Our target was an ankyrin repeat family protein from Piscirickettsia, possibly just one domain of it.

Target sequence: MDQVVEDTQKSFEFLLKLAKSNKGPALEKFVEKHKKLLKQRGEDQLTPLQLAICSGSIETALLFMQYGGLPALRAKFYSQKNKSSIIHYCLARGWDTIKSEHSKLSFGAFIQAAAPIMGERLFALRDIYGINPLGVAVFSGQAVATKFLLGLEFCKTTMVKHEYELVTKLREAR

Starting binder, 68 residues: MDEAVREALRIHERVVEAYAKGSPAIVVYFEELKRAYRGLSPEQQEEFLRRIRKTSPPIANYLEAFLR

Computed backbone of the complex, before any changes:
């Protein structure tokens, strides 16, 4: 019992080290072997994916998303005071921002990879103010991010249903 | 209604139209909206927010929380 718990703890701590150092791709077999630990949280209440994103370890975040799937993307991001998702976080940091010197990829690169996995759910993500990822991009003045999100097929589908109501109400208020 | 509030409402309409069209120009129009909103008195801001809240809850929430 104690040996199994100790081995699991060591493996989890190593996933966190990969997240901070962006060394996940070099050790992909280890990540695949321990993918069940990707939903576990450290003392900071962050999953390995969330820690990778906060560290700017985008290549490793992409790998953790590959093996963690939609559940990893949807995990609550407790360190965000507005209950923002990691998608909100990436957009808030900036589409072209490369945070870590060990990463060649920006936060925008992560969003581009995450978008097809999230699908329509991408636009249903709302913080405590009701702001979704498109809102974050628009409100923060990120033209490139806004163009990407507006160009997604499921954005147009969601926008037609939701925005029809908004446009109709605006026209009736005239 | 105050002319400043009326002008902010016109800018808001352009934001909504750009959104409906899927136009990236929404970013430029939203920057204009923020500027117009900051130029309103507290009473004018309250009236503006009241008028757009049903149509654009995320915009109203953002302006109220971060630009007031």
């Amino acid at each position: 019992m104690d040996q199994v718990v100790e081995d699991t703890q060591k493996s989890f701590e190593f996933l966190l080290k990969l997240a901070k150092s962006n060394k996940g791709p070099a050790l992909e077999k280890f990540v695949e072997k321990h993918k069940k630990l990707l939903k576990q949280r450290g003392e900071d209440q962050l999953t390995p994916l969330q820690l990778a994103i906060c560290s700017g370890s985008i290549e490793t975040a992409l790998l953790f998303m590959q093996y963690g799937g939609l559940p990893a993307l949807r995990a609550k991001f407790y360190s965000q005071k507005n209950k923002s998702s990691i998608i909100h976080y990436c957009l808030a940091r900036g589409w072209d921002t490369i945070k870590s010197e060990h990463s060649k990829l920006s936060f925008g690169a992560f969003i581009q990879a995450a978008a097809p996995i999230m699908g329509e759910r991408l636009f249903a993500l709302r913080d405590i103010y009701g702001i979704n990822p498109l809102g974050v991009a628009v409100f923060s003045g990120q033209a490139v991010a806004t163009k990407f999100l507006l160009g997604l097929e499921f954005c147009k589908t969601t926008m037609v249903k939701h925005e029809y109501e908004l446009v109709t109400k605006l026209r009736e208020a005239r | 209604m105050d002319e400043a509030v009326r002008e902010a409402l016109r800018i808001h309409e352009r934001v909504v139209e750009a959104y409906a069209k899927g136009s990236p120009a929404i970013v430029v129009y939203f920057e204009e909206l923020k500027r117009a909103y900051r130029g309103l008195s507290p009473e004018q801001q309250e009236e503006f927010l009241r008028r757009i809240r049903k149509t654009s809850p995320p915009i109203a929430n953002y302006l109220e929380a971060f630009l007031r």

Every structure and outcome here was a computer prediction, untested by experiment.

After the first trial's swaps, T55V and S56T, the binder likely bound tighter. Its Thr55, in helix 3, had rested against the target's Leu166 and Leu170, whereas Val55 met Lys169 and Leu170. Next door in the loop, Ser56 had grazed target Leu166, and Thr56 made no lasting contact. Trading a hydroxyl for a methyl plausibly suited the greasy surface by position 55, though the swaps shared the credit. Binder Pro24 and Pro58 also picked up target Leu150 and Ile131, respectively. This became the working design.

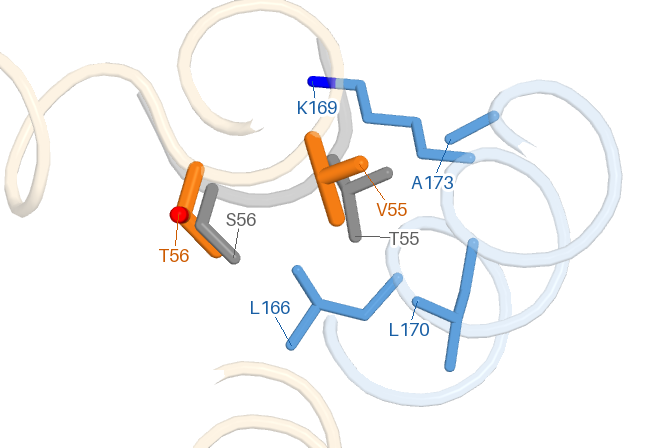
T55V and S56T near target Leu166, Lys169, Leu170 and Ala173, with old side chains gray, new ones orange and target residues blue. Dashes in these pictures mark polar contacts in a single prediction; a bond that most other predictions lack is treated as absent in the text.

The bottom line on P58S was poorer predicted binding. In binder helix 4, Pro58 had covered the target's Gly130 and Ile131. Serine kept only Ile131, and binder Pro24 lost Leu150. The rigid, nonpolar ring probably fitted this target loop better, and proline stayed.

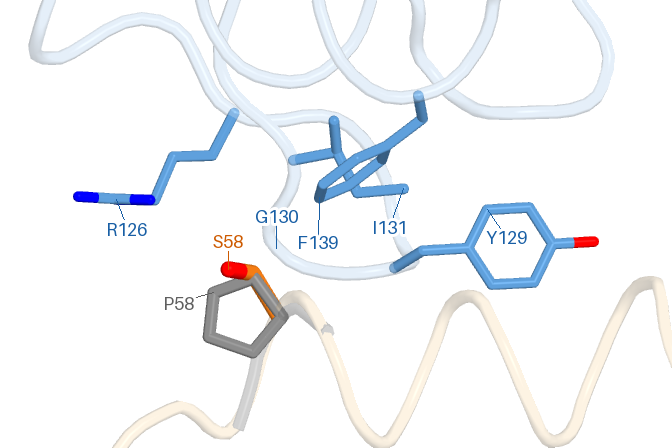
P58S beside target Tyr129, Gly130 and Ile131.

Next came Q45R with A65H, whose predicted binding was far stronger than the working design's. Binder position 45, in helix 3, had no stable hold on the target either way. In helix 4, both Ala65 and His65 lay against target Tyr129, but a ring could offer that tyrosine more surface than a methyl could. Binder Val27 also gained target Ala143. Histidine was the tempting explanation, although neither swap was tried alone. Both were carried forward.

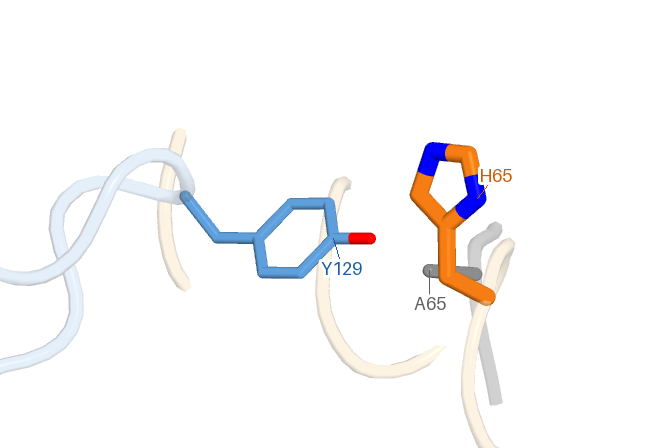
A65H beside target Tyr129.

What H12Y and V16I did to predicted binding was reduce it sharply. In binder helix 1, His12 had only brushed target Leu170, and Tyr12 settled against it. Ile16 added target Phe139 and Leu166 to valine's partners, Val167 and Leu170. But as helix 1 gained contacts, binder Glu17 lost its salt bridge to Arg174, and Pro24 and Val27 let go of Leu150 and Gly141. The extra bulk may have disturbed how the binder sat. Neither swap was kept.

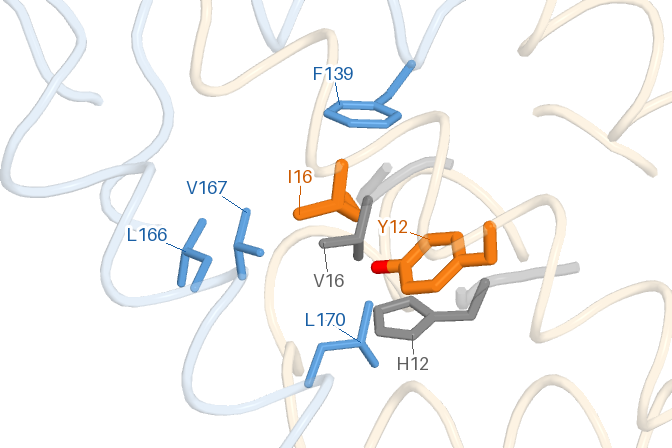
H12Y and V16I near target Phe139, Leu166, Val167 and Leu170.

F30Y with K34T was worth a look, because it badly impaired predicted binding. In binder helix 2, Phe30 had nestled against target Val138 and Phe139, while Lys34 hydrogen-bonded to the backbone of Phe139. The variant could not be placed reliably, leaving no new contacts to read. Threonine was perhaps too short for that bond, or tyrosine's hydroxyl unwelcome. The working design stood.

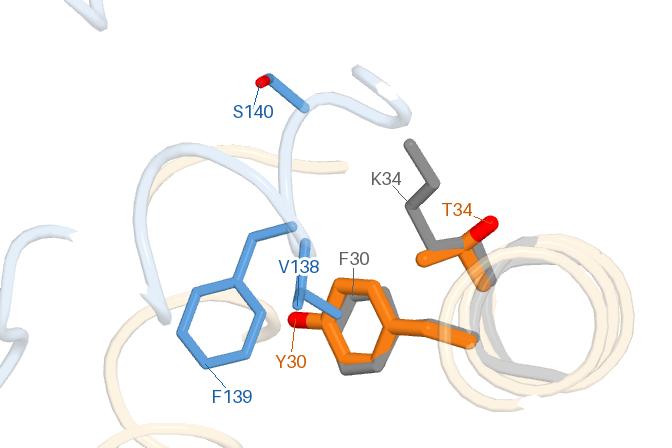
F30Y and K34T, laid onto the earlier pose, near target Val138, Phe139 and Ser140.

After H65G, the binder likely bound much more loosely, and no dependable binding arrangement emerged. Glycine removed the ring that had leaned on target Tyr129, and it also tends to destabilize helices. Either could have mattered, so this supported keeping His65 without proving that it explained the earlier gain.

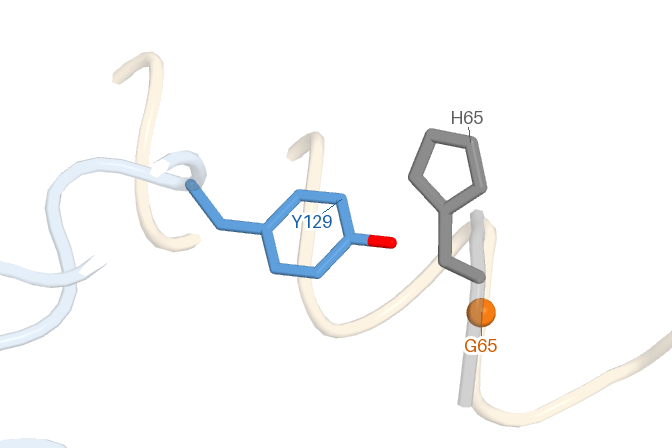
H65G, laid onto the earlier pose, beside target Tyr129.

For V16Y with P24V, the bottom line was far poorer predicted binding. The binder's Val16 had touched target Val167 and Leu170, and Pro24, early in helix 2, had touched Leu150. The variant's placement was uncertain. Tyrosine may have crowded a space suited to valine, or losing proline may have altered the helix's start. Both swaps were dropped.

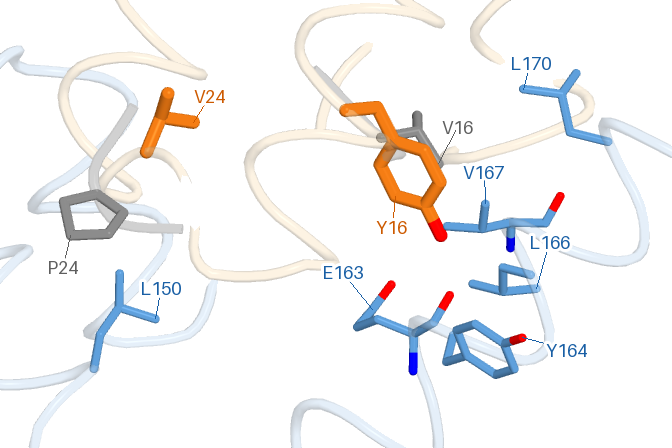
V16Y and P24V, laid onto the earlier pose, near target Leu150, Val167 and Leu170.

Then came V55A, with predicted binding far weaker than the working design's. Binder Val55 had pressed against target Leu170, and with alanine no convincing complex formed. The similarly shaped threonine had held this spot at the start, suggesting that it needed a branched side chain's bulk. Valine stayed.

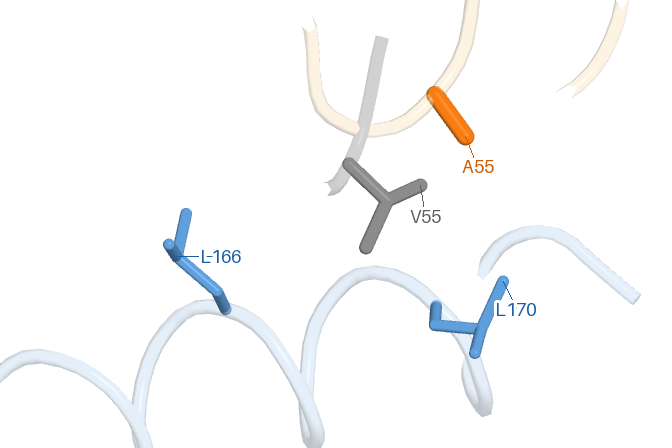
V55A, laid onto the earlier pose, near target Leu166 and Leu170.

What S23D did to predicted binding was improve it. Serine and aspartate alike only skimmed target Leu150 from this binder loop, and binder Glu17 lost its salt bridge to Arg174, so the contacts did not explain the gain. Aspartate just ahead of a helix can stabilize its first turn, which may have helped helix 2. Asp23 joined the working design.

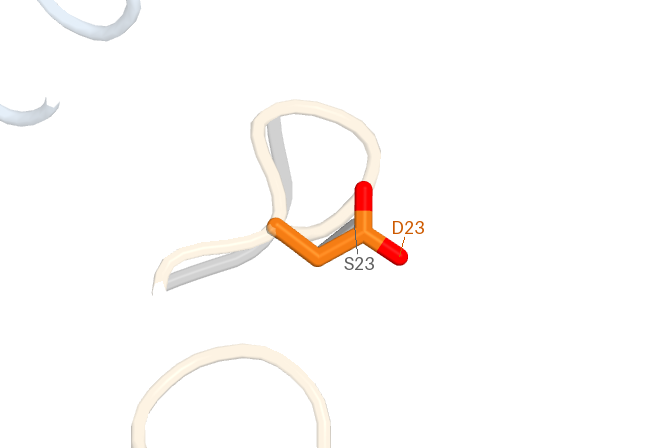
S23D, with no target residue close enough to be drawn.

F66K was worth a look, because it left predicted binding about where it was. Phe66, near the end of binder helix 4, had lain against target Tyr129, and lysine did too. Its long hydrocarbon stem could apparently stand in for the ring. The working design kept Phe66.

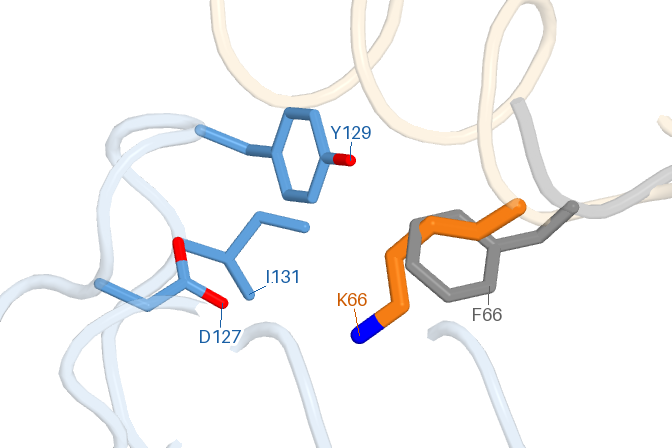
F66K near target Asp127, Tyr129 and Ile131.

After H12V and N61I, the binder likely bound far more loosely. Val12, like His12, hardly reached target Leu170. In binder helix 4, Asn61 had both touched target Tyr129 and hydrogen-bonded to its backbone, while isoleucine could only touch it. The binder shifted, losing contacts with Leu170, Leu150 and Gly141 and bringing its Arg10 near the like-charged target Arg174. The missing hydrogen bond was a plausible, though not isolated, cause. Neither swap was kept.

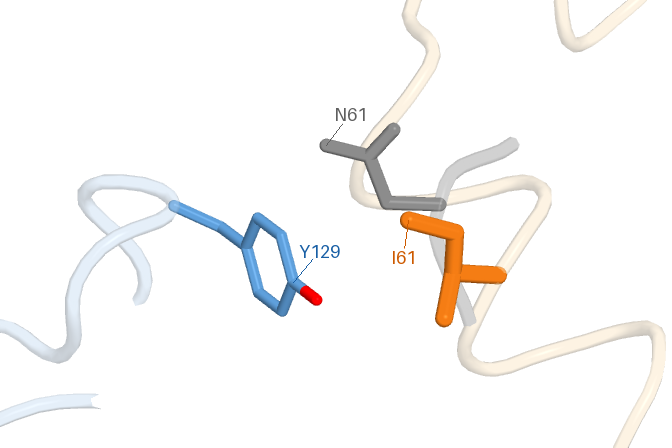
N61I beside target Tyr129.

The bottom line on F30Y with F66D was much poorer predicted binding. Binder Tyr30 retained target Val138 and Phe139 and even added a hydrogen bond to the Phe139 backbone. Asp66, however, came off target Tyr129, perhaps because it lacked lysine's long stem. Contacts also rearranged elsewhere, with binder Tyr19, Pro24 and Val27 losing Leu134, Leu150 and Gly141. Either swap could have been responsible, and both were discarded.

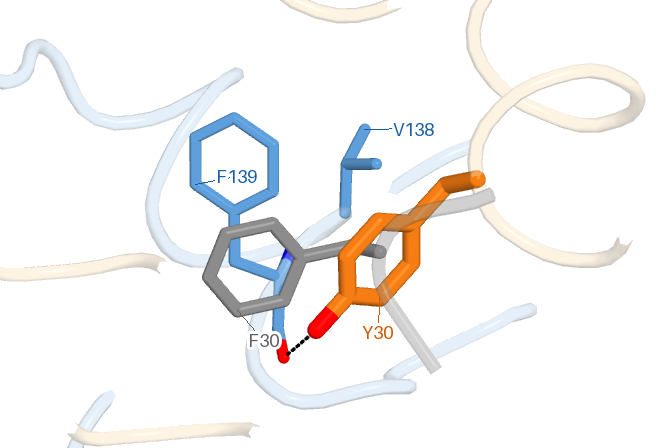
F30Y beside target Val138 and Phe139.

With E31Q and Y62E, predicted binding was far weaker than the working design's. Glu31, in binder helix 2, had lightly touched target Phe139, Ser140 and Gly141, and glutamine had no regular partner. In helix 4, Tyr62 had spanned target Ile131 and Phe139 and hydrogen-bonded to the latter's backbone. Glutamate kept only the packing against Phe139. The binder moved, and its Lys34 lost its hydrogen bond too. A charge probably suited this nonpolar patch poorly. The working design was unchanged.

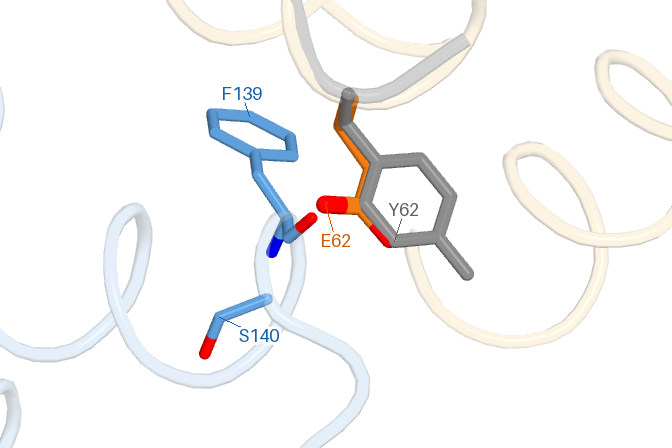
Y62E near target Phe139 and Ser140, with the old binder laid onto the new pose.

What I26K and F66M did to predicted binding was cut it steeply, leaving no trustworthy placement. Ile26, in binder helix 2, had sat against target Val138, and Phe66 against Tyr129. Since position 66 had tolerated lysine, suspicion fell mainly on the new charge at 26, facing a hydrophobic surface. Neither swap went forward.

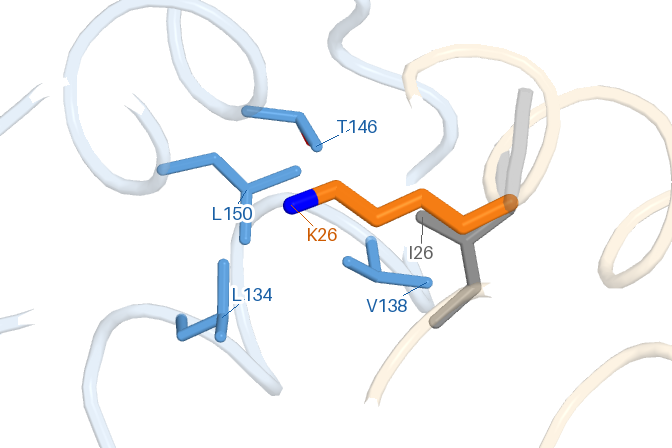
I26K, laid onto the earlier pose, near target Leu134, Val138, Thr146 and Leu150.

K34R with F66Y was worth a look, because it severely impaired predicted binding. Binder Arg34 preserved lysine's hydrogen bond to the target's Phe139 backbone, while Tyr66 stayed on Tyr129 and added a hydrogen bond to target Asn82. These contacts offered no explanation for the loss. Both swaps were set aside.

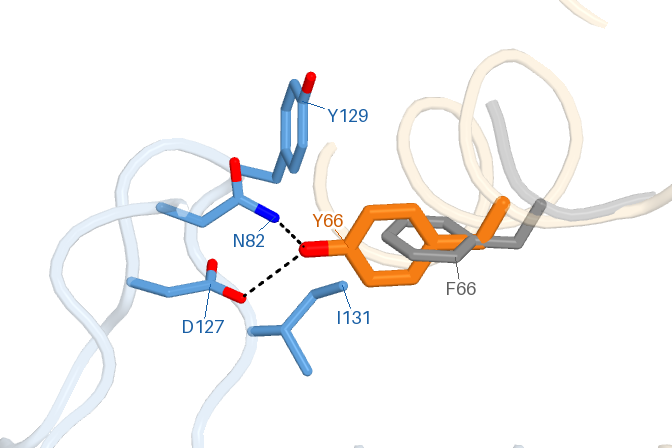
F66Y near target Asn82, Asp127, Tyr129 and Ile131.

After V27K, the binder likely bound much more loosely, and it could not be positioned with confidence. Val27, in binder helix 2, had tucked against the target's small Gly141, Ala143 and Thr146. A long, charged side chain presumably did not fit there, so valine remained.

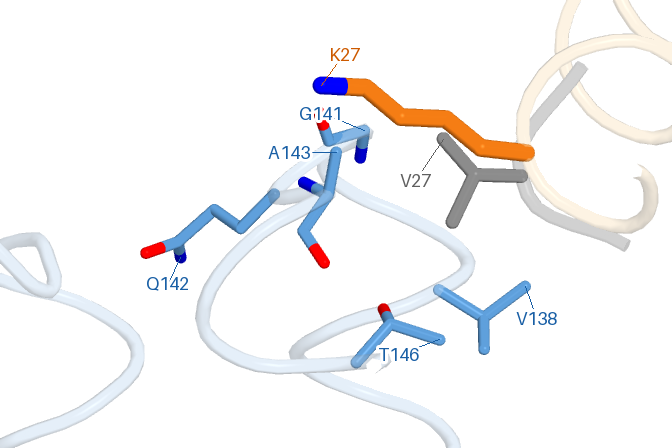
V27K, laid onto the earlier pose, near target Gly141, Ala143 and Thr146.

The best design therefore carried S23D, Q45R, T55V, S56T and A65H. Its interface was modelled with confidence, and it was predicted to bind far better than the starting binder.

Final sequence: MDEAVREALRIHERVVEAYAKGDPAIVVYFEELKRAYRGLSPEQREEFLRRIRKVTPPIANYLEHFLR

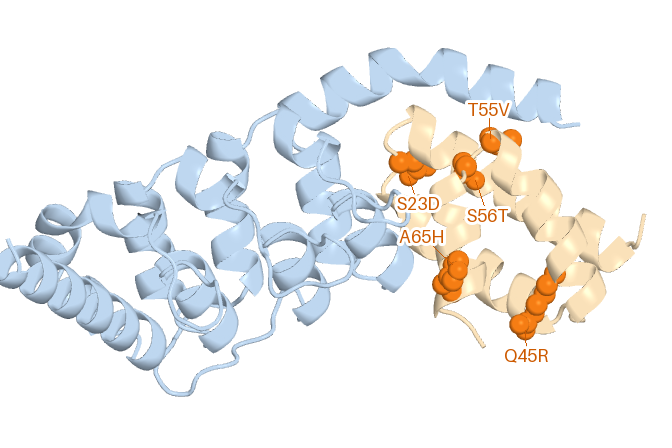
The final complex, with the target pale blue, the binder pale orange and side chains that differ from the start shown as orange spheres.

So what did this target want? The predictions favored a closely fitted, largely nonpolar face. Around target Val138 and Phe139, that meant the binder's Ile26, Phe30, Ile59 and Tyr62, with compact Val27 alongside and Lys34 and Tyr62 hydrogen-bonding to the backbone. At target Leu170, they favored valines at binder positions 16 and 55. At the target loop from Tyr129 to Ile131, they favored Pro58, a hydrogen-bonding Asn61 and His65, while position 66 accepted phenylalanine or lysine. Asp23 helped from the edge. Binder Glu13 paired with target Arg174 and Tyr19 lay against Leu134, but neither was varied.

Single swaps argued against lysine at 27, alanine at 55, serine at 58 and glycine at 65. Paired swaps warned, less certainly, against charge at 26 or 62, extra bulk at 16, tyrosine at 30 and losing the hydrogen bond at 61. Throughout, the predictions favored preserving the fit of the whole face, and an added contact was no guarantee of a gain.